# Design review: a nanobody against ribosomal protein uL23

The target was large ribosomal subunit protein uL23 from Lacticaseibacillus casei: MEARDIILRPIVTEQSMAEMDNRKYTFEVALHATKPQVRKAVEEIFGVKVVNVNIANVRGKKKRQGRYEGMTRRRRKALIALSADSKEIKIFADEDNDKK

The starting binder was a 125-residue nanobody: QVQLQESGGGLVQPGSSLRLSCAASGFTDDDNYMHWVRQAPGKGPEWVSIIYWDEGDENYATSVKGRFSISRDNPSKTLYLQMNSLRPEDSAVYYCAREHKDPTEKPRGGFGFYRGQGTQVTVSS

Co-folded model of the target and the binder:
Amino acid sequence: MEARDIILRPIVTEQSMAEMDNRKYTFEVALHATKPQVRKAVEEIFGVKVVNVNIANVRGKKKRQGRYEGMTRRRRKALIALSADSKEIKIFADEDNDKK
Amino acid sequence: QVQLQESGGGLVQPGSSLRLSCAASGFTDDDNYMHWVRQAPGKGPEWVSIIYWDEGDENYATSVKGRFSISRDNPSKTLYLQMNSLRPEDSAVYYCAREHKDPTEKPRGGFGFYRGQGTQVTVSS
């Protein structure tokens, strides 16, 4: 299982951007991902030190859209806390942070 | 070649309105999220608004809610931000942002968004 198959995309909201100042980051993760898989994937992708992973499942909700007239897609979110001595994760970099 | 280009900024008086545009090129018209983010001098970026492609779901930062409105036009691949009742604290460079979709883009540790060079909005009497 590749790390990119576990971590799907960053979740960017007003709350999640505010939490980045506290070294906390939110990602959408694979529906089958476990906390150890998420921790390993984040550390591998970003080269950071993870001290905690909290996972939440987001239920579908009613919505009008072509193929999803009844329900939005289920999603799995992970809130990642980094250690105090870890480097940060940059989500809105406008330059190539090589390795990045 | 992927590009985003913001326009519509300017110098205006408090209480004025502006409409910002973001023209996308080099992208396929896939299901995605788009955002407006702004950055004032000497400050970090501030999230302003999000809109889902084809889902019609929109949200706003508390500081702009009720004054700003996000929209998009899928055929022209253009994102808009209508800004009403502008205040001096809204002065910033405004960027649109779109999630990376091309797997050949940037190293994996470069999770992030495409964004343009921004458009300057200055609200001053």
């Amino acid at each position: 299982m590749e790390a990119r198959d576990i971590i799907l995309r960053p979740i960017v909201t007003e709350q999640s951007m505010a939490e980045m100042d506290n070294r906390k980051y939110t990602f959408e993760v694979a529906l089958h991902a476990t906390k150890p898989q998420v921790r390993k994937a984040v550390e591998e992708i970003f080269g950071v030190k993870v001290v905690n992973v909290n996972i939440a499942n987001v239920r579908g909700k009613k919505k009008r859209q072509g193929r999803y007239e009844g329900m939005t897609r289920r999603r799995r979110k992970a809130l990642i806390a980094l250690s105090a001595d870890s480097k940060e994760i940059k989500i809105f970099a406008d330059e190539d942070n090589d390795k990045k | 070649q992927v590009q985003l280009q913001e326009s519509g900024g300017g110098l205006v008086q408090p209480g004025s309105s502006l409409r910002l545009s973001c023209a996308a090129s080099g992208f396929t018209d896939d299901d995605n999220y788009m955002h407006w983010v702004r950055q004032a001098p000497g400050k970090g970026p501030e999230w302003v608004s999000i809109i889902y492609w084809d889902e019609g779901d929109e949200n706003y930062a508390t500081s702009v809610k009720g004054r700003f409105s996000i929209s998009r036009d899928n055929p022209s691949k253009t994102l808009y931000l209508q800004m009403n009742s502008l205040r001096p604290e809204d002065s910033a460079v405004y960027y649109c942002a779109r999630e990376h979709k091309d797997p050949t883009e940037k190293p994996r540790g470069g999770f992030g968004f495409y964004r343009g060079q921004g458009t300057q909005v200055t609200v001053s009497s």

In the starting model, the binder's CDR3 lay against target Ile7, Arg9, Pro10, Val12, Ile45, Phe46, Ile91 and Phe92, a largely hydrophobic surface. Binder framework residue Trp47 rested on target Thr13, Glu14 and Met17. Numbering is sequential along each chain and follows no antibody scheme.

All structures were computed, and each effect came from comparing predicted interfaces rather than from measurement. Each mutant was made from the parent sequence, meaning the best design at that point.

## 1. Arg108Trp

Binder Arg108, in CDR3, only grazed target Ile45. Versus the parent sequence, the Arg108Trp mutant was probably an equally good binder, and it was not kept. The model could not place the mutant reliably, leaving it unclear whether the large aromatic ring found a partner.

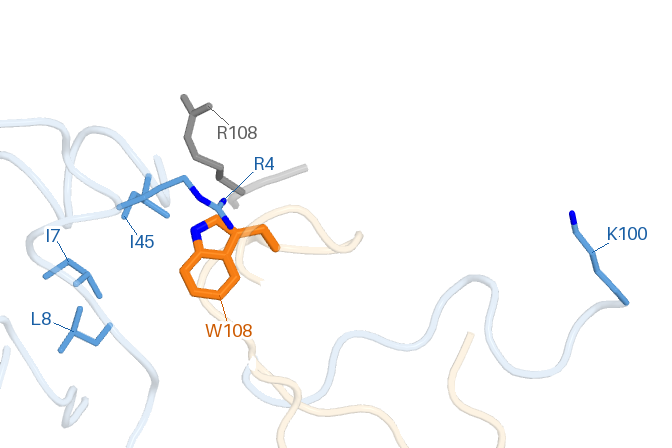
Arg108Trp, with the old side chain in gray, the new one in orange and target residues including Arg4, Ile7 and Ile45 in blue. Only one of the repeated predictions is pictured each time, with dashes for its possible hydrogen bonds; only those that persist from model to model count as bonds in the text.

## 2. Lys106Asn

Binder Lys106, also in CDR3, made marginal contact with target Asp96. In the computational screen, Lys106Asn was predicted to leave binding about the same, so lysine stayed. The pose was uncertain, but the result suggested that this positive charge contributed little.

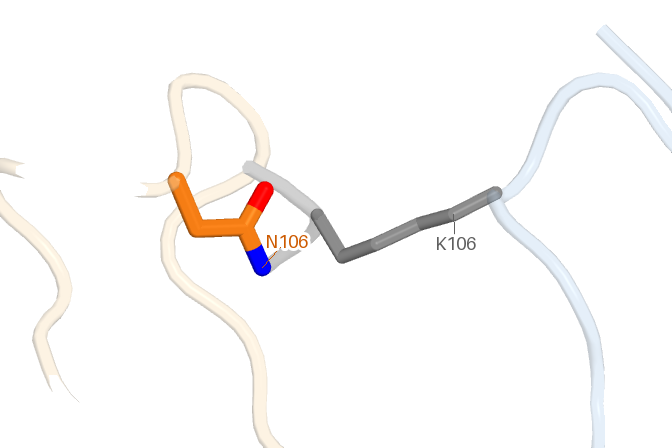
Lys106Asn, with the old binder laid onto the new pose and no target residue close enough to draw.

## 3. Pro103Arg and Gly112Leu

In the binder's CDR3, Pro103 had no consistent partner and Gly112 just brushed target Ile91. Given Pro103Arg and Gly112Leu, the mutant was expected to far surpass the parent sequence in binding, and both were carried forward.

The binder shifted, and its Leu112 settled among target Pro10, Met20, Phe27, Phe46, Ile89 and Ile91, forming backbone-to-backbone hydrogen bonds with target Lys90 and Ile91. Binder Phe111 moved from target Ile7 and Ile45 to Phe92, while binder Arg103 found no lasting contact. Leucine filling a hydrophobic pocket was the likeliest explanation, although neither substitution was tested alone.

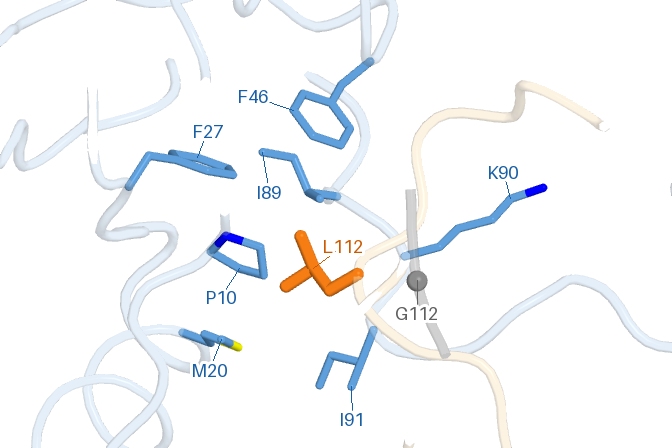
Gly112Leu with target Pro10, Met20, Phe27, Phe46, Ile89, Lys90 and Ile91.

## 4. Lys106Pro and Phe111Gly

Binder Lys106 now lacked a stable contact, whereas binder Phe111 lay against target Lys90, Phe92 and Ala93. Once Lys106Pro and Phe111Gly were introduced, the predicted interaction persisted essentially unaltered, and the pair was set aside. The proline met target Arg4, and the glycine only skimmed the surface. The phenyl ring seemed dispensable, though the proline could have masked a small loss.

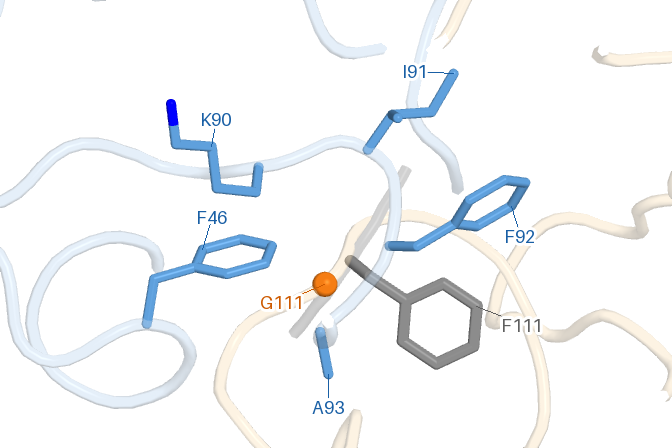
Phe111Gly with target Phe46 and Lys90 through Ala93.

## 5. Gly110Val and Leu112Gln

Binder Gly110 lightly touched target Ile45, Phe46, Ile89 and Lys90, and binder Leu112 filled the hydrophobic pocket. Versus the parent sequence, the mutant with Gly110Val and Leu112Gln was predicted to be a far weaker binder, and it was dropped. No reliable pose emerged. Burying a polar amide in that pocket would plausibly be costly, but the branched valine may also have disturbed the loop.

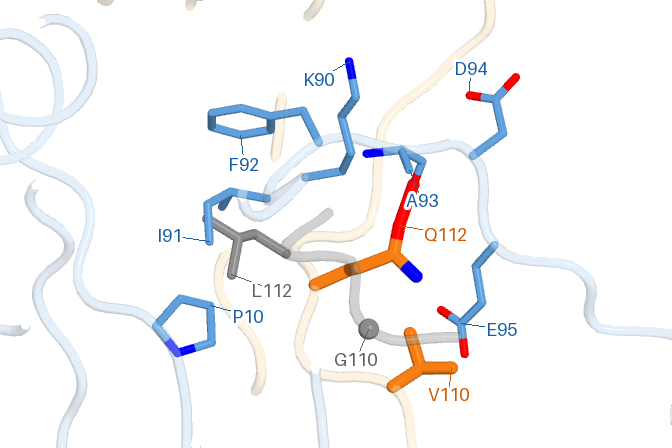
Leu112Gln and Gly110Val with target Pro10 and Lys90 through Glu95.

## 6. Phe113Leu

Binder Phe113, in CDR3, contacted target Val12, Ile91 and Phe92, and its backbone hydrogen-bonded to that of Ile91. In the screen, Phe113Leu was predicted to strengthen binding, and it entered the parent sequence.

Leucine preserved all those contacts. Binder His35 regained contact with target Val12 and binder Trp47 hydrogen-bonded to that residue's backbone, although binder Val37 left target Met17. The smaller side chain may have let the body of the nanobody sit more snugly.

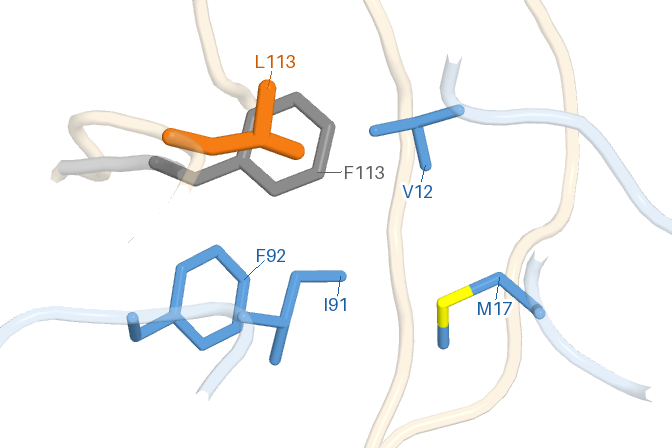
Phe113Leu with target Val12, Met17, Ile91 and Phe92.

## 7. His100Glu

Binder His100, in CDR3, had no regular contact with the target. Given His100Glu, the mutant was expected to fall short of the parent sequence in binding, so histidine remained. Glutamate found no partner either, but the pose moved, separating binder Tyr33, Leu112 and Leu113 from target Arg9, Met20 and Ile91, respectively. The added charge may have acted indirectly by reshaping the loop.

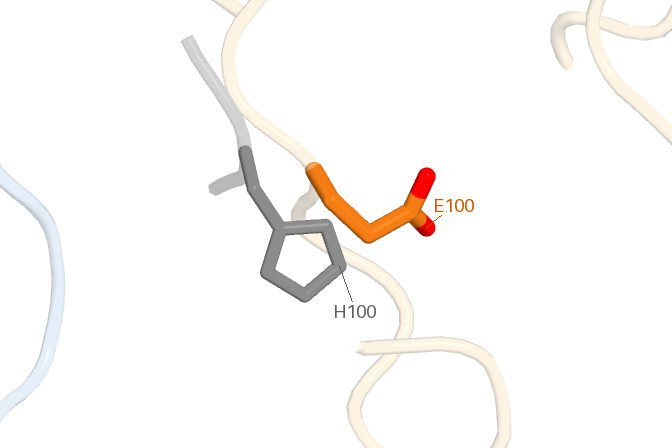
His100Glu, with no target residue near enough to show.

## 8. Tyr33Trp

Binder Tyr33, in CDR1, leaned on target Arg9. Once Tyr33Trp was introduced, the modelled interaction stayed about as strong, and tyrosine was retained. Tryptophan lay against the same arginine, suggesting that either ring served and that extra aromatic area added little.

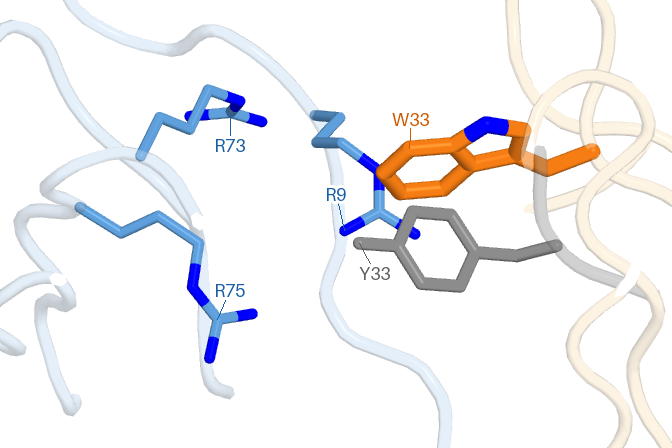
Tyr33Trp with target Arg9, Arg73 and Arg75.

## 9. Gly110Met

Binder Gly110 now shared a backbone hydrogen bond with target Lys90. Versus the parent sequence, the Gly110Met mutant was predicted to be the weaker binder, and it was discarded. Methionine merely grazed target Lys87 and Lys90, the hydrogen bond disappeared, and binder Leu113 lost its packing against target Ile91. A long side chain apparently interfered with the close approach of the backbones.

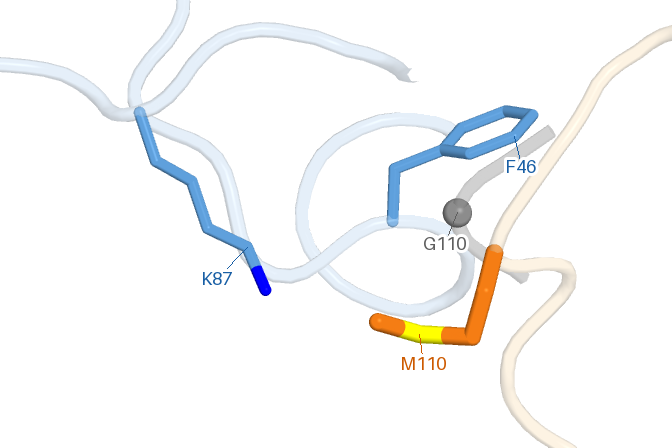
Gly110Met with target Phe46 and Lys87.

## 10. Phe111Leu

Binder Phe111 rested on target Phe92 and Ala93. In the screen, Phe111Leu was predicted to weaken binding, and it was not adopted.

In a shifted pose, binder Leu111 entered the pocket at target Pro10, Met20 and Phe27 and bonded to the backbone of target Lys90 and Ile91. Binder Leu112 lost target Pro10, and binder Gly110 lost its hydrogen bond. The new leucine seemed to compete with its neighbor, pulling the loop into a less favorable register.

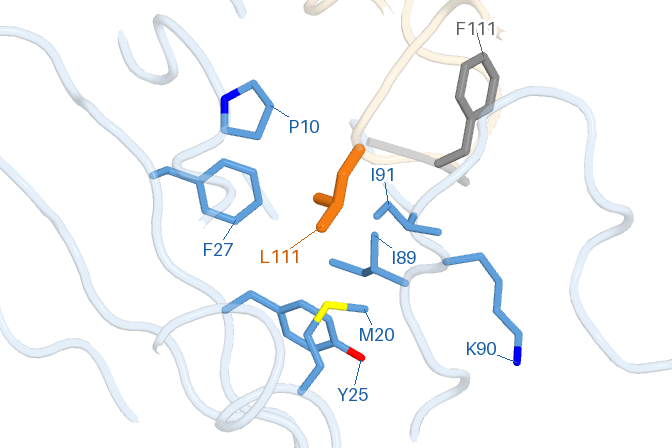
Phe111Leu with target residues including Pro10, Met20, Phe27, Ile89 and Ile91.

## 11. Thr104Glu and Leu113Ile

In the binder's CDR3, Thr104 brushed target Arg4, while Leu113 contacted target Val12, Ile91 and Phe92. Given Thr104Glu and Leu113Ile, the mutant was expected to fall far short of the parent sequence in binding, and neither was kept.

Glutamate had no stable partner. Isoleucine added contact with target Pro10 and a backbone bond to target Ala93, but the pose shifted, taking binder Tyr33 off target Arg9 and binder Pro45 off target Ile91. Either the new charge or branching close to the backbone could have been responsible.

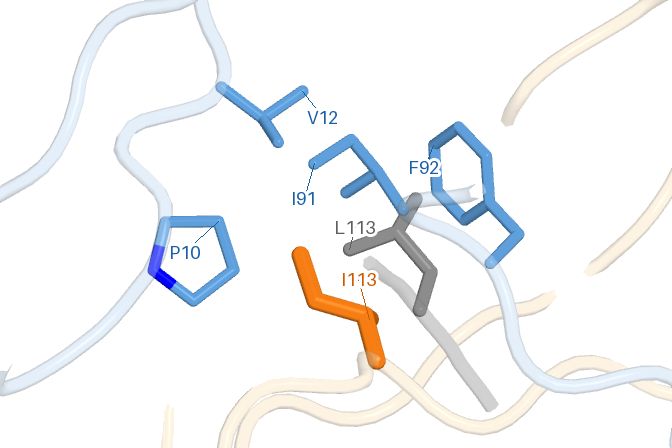
Leu113Ile with target Pro10, Val12, Ile91 and Phe92.

## 12. Gly110Pro

Binder Gly110 still held its backbone hydrogen bond to target Lys90. Once Gly110Pro was introduced, the predicted interaction strengthened slightly, and proline was carried forward. The bond survived, as proline can still accept one through its carbonyl, and binder Ala97 gained contact with target Phe92. Unlike methionine, the compact ring may have steadied a backbone shape suited to pairing.

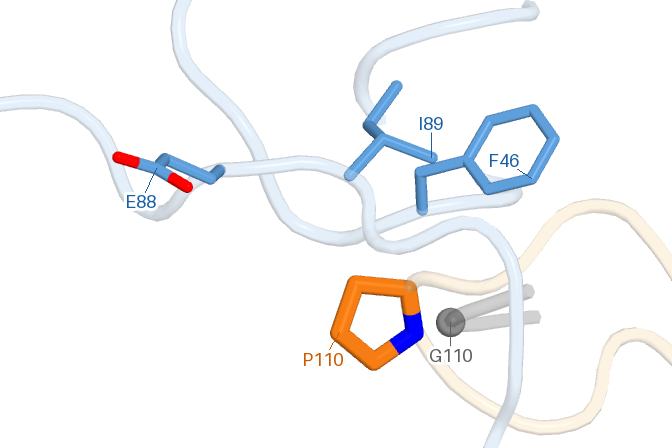
Gly110Pro with target Phe46, Glu88 and Ile89.

## 13. Glu55Asn and Asp102Tyr

Neither binder Glu55, in CDR2, nor binder Asp102, in CDR3, engaged the target consistently. Versus the parent sequence, the mutant with Glu55Asn and Asp102Tyr was predicted to be a slightly stronger binder, and both were retained.

The tyrosine covered target Ile7, Leu8, Arg9, Pro10, Ile45 and Phe46, whereas the asparagine only grazed target Lys63 and Gln65. Binder Arg103 gained a salt bridge to target Asp5, though binder Leu112 lost its packing against target Ile91. Covering this mostly hydrophobic patch probably helped, but the two substitutions were not tested separately.

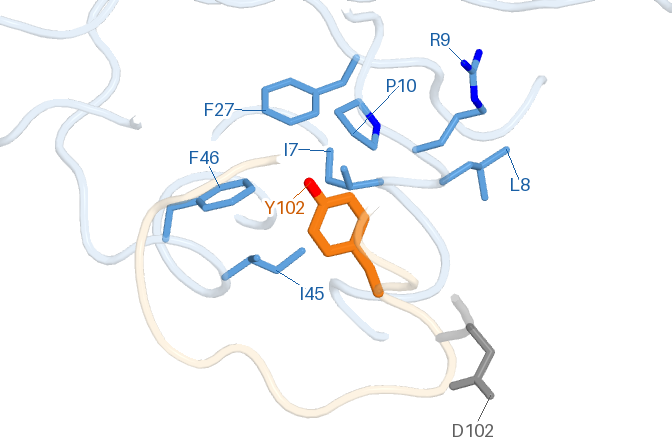
Asp102Tyr, with the old binder laid onto the new pose, beside target Ile7 through Pro10, Phe27, Ile45 and Phe46.

## 14. Thr104Lys

Binder Thr104 had no persistent target contact at this stage. In the screen, Thr104Lys was predicted to leave binding essentially unchanged, so threonine stayed. Lysine also remained unengaged, which suggested that its charge had no useful partner.

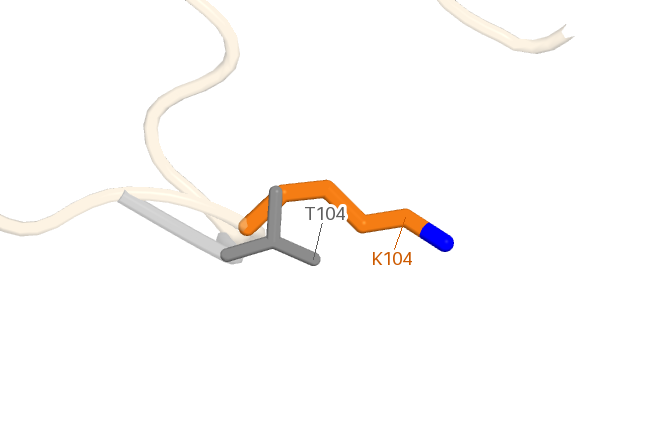
Thr104Lys, with no target residue within drawing range.

## 15. Tyr33Glu and Glu99Trp

Binder Tyr33 lay against target Arg9, while binder Glu99, in CDR3, formed a salt bridge with that arginine and touched target Pro10. Given Tyr33Glu and Glu99Trp, the mutant was expected to roughly equal the parent sequence in binding, and it was set aside. The binder positions traded roles: Glu33 made the salt bridge, and Trp99 contacted target Arg9 and Pro10. The arginine apparently accepted an acid and an aromatic ring in either arrangement.

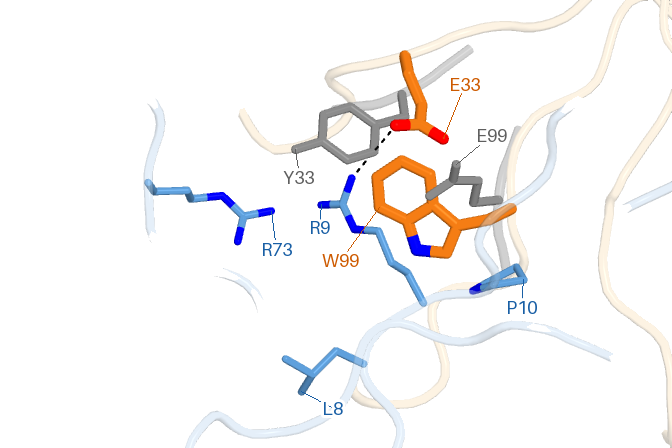
Glu99Trp and Tyr33Glu with target Leu8, Arg9, Pro10 and Arg73.

## 16. Tyr102Phe and Phe111Gly

Binder Tyr102 covered the patch around target Ile7 and Ile45, and binder Phe111 touched target Phe92 and Ala93. Once Tyr102Phe and Phe111Gly were introduced, the computed interaction held about level, and the parent sequence stood. Binder Phe102 occupied nearly the same patch, exchanging target Leu8 for Phe27, while the glycine made only glancing contacts. Barring offsetting effects, neither the hydroxyl at 102 nor the ring at 111 seemed essential.

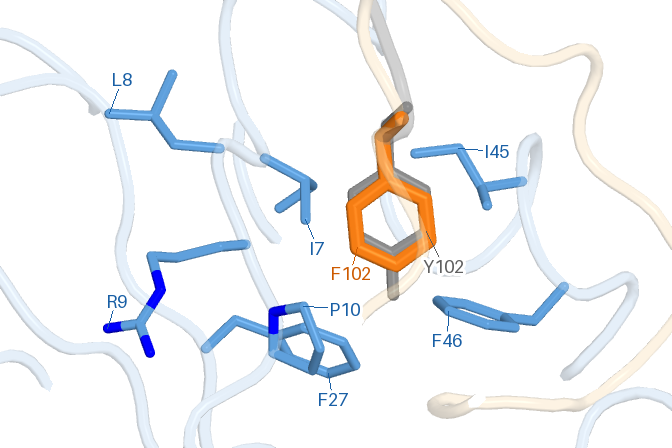
Tyr102Phe with target Ile7 through Pro10, Phe27, Ile45 and Phe46.

## 17. Lys106Pro

Binder Lys106 still had no settled partner. Versus the parent sequence, the Lys106Pro mutant was predicted to bind slightly more strongly, and it became the new parent. Proline made no lasting contact either, so the contacts did not explain the gain. It may have stiffened the loop in a way that asparagine had not.

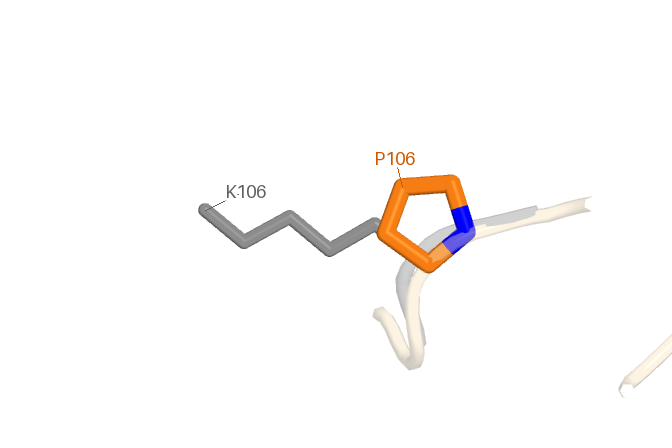
Lys106Pro, with no target residue close enough to appear.

## 18. Lys101Ser

Binder Lys101, in CDR3, made no sustained contact with the target. In the screen, Lys101Ser was predicted to leave binding about the same, and it was not kept. Serine was likewise unengaged. Binder Arg108 gained a salt bridge to target Asp98 while binder Pro107 left target Ile45, changes that may have offset each other.

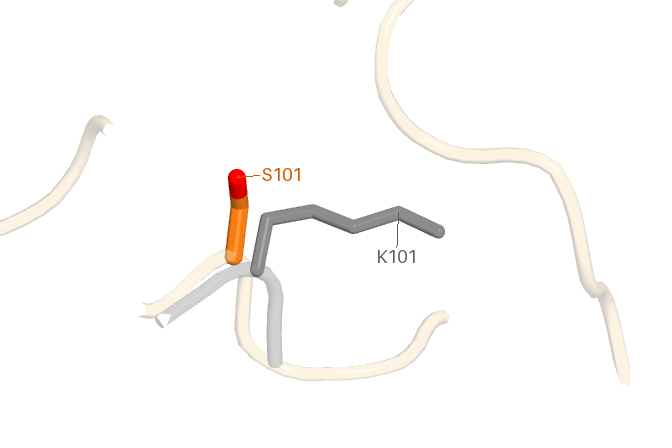
Lys101Ser, with no target residue near enough to draw.

## The best design and what the target wants

The best design overall was mutant 17: QVQLQESGGGLVQPGSSLRLSCAASGFTDDDNYMHWVRQAPGKGPEWVSIIYWDNGDENYATSVKGRFSISRDNPSKTLYLQMNSLRPEDSAVYYCAREHKYRTEPPRGPFLLYRGQGTQVTVSS

It carried Glu55Asn, Asp102Tyr, Pro103Arg, Lys106Pro, Gly110Pro, Gly112Leu and Phe113Leu. Its interface was modelled with confidence, and it was predicted to bind far better than the starting nanobody.

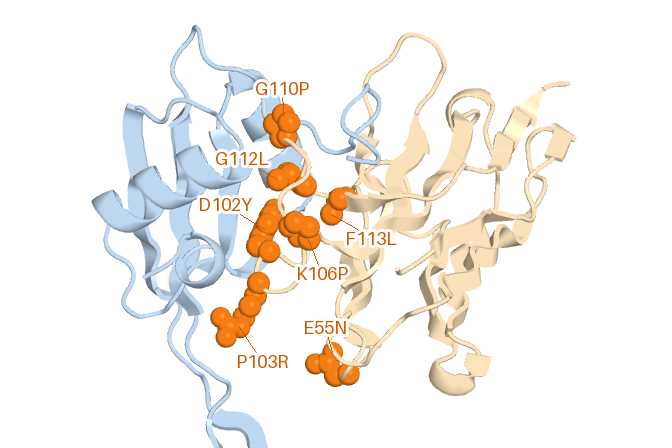
The final complex, with the target in pale blue, the binder in pale orange and side chains that differ from the start as orange spheres.

The predictions favored a CDR3 that paired its backbone with target Lys90 and Ile91 through binder positions 110, 112 and 113. Leucine at 112 filled the pocket lined by target Pro10, Met20, Phe27, Phe46 and Ile89. Leucine outperformed phenylalanine at binder 113, beside target Val12 and Phe92, and proline was slightly preferred to glycine at binder 110.

Around that core, the favored designs placed an aromatic ring at binder 102 over target Ile7 and Ile45, and an acid and an aromatic residue at binder 33 and 99, in either order, against target Arg9. Binder Arg103 paired with target Asp5, and proline at binder 106 gave a small predicted benefit. Framework Trp47 and Thr62 held the region around target Glu14 but were never varied.

The predictions disfavored methionine at binder 110, a competing leucine at 111 and glutamate at 100. They strongly disfavored Gly110Val with Leu112Gln, and Thr104Glu with Leu113Ile, without separating the members of either pair. New contacts generally did not make up for dislodging the paired backbone and its leucines.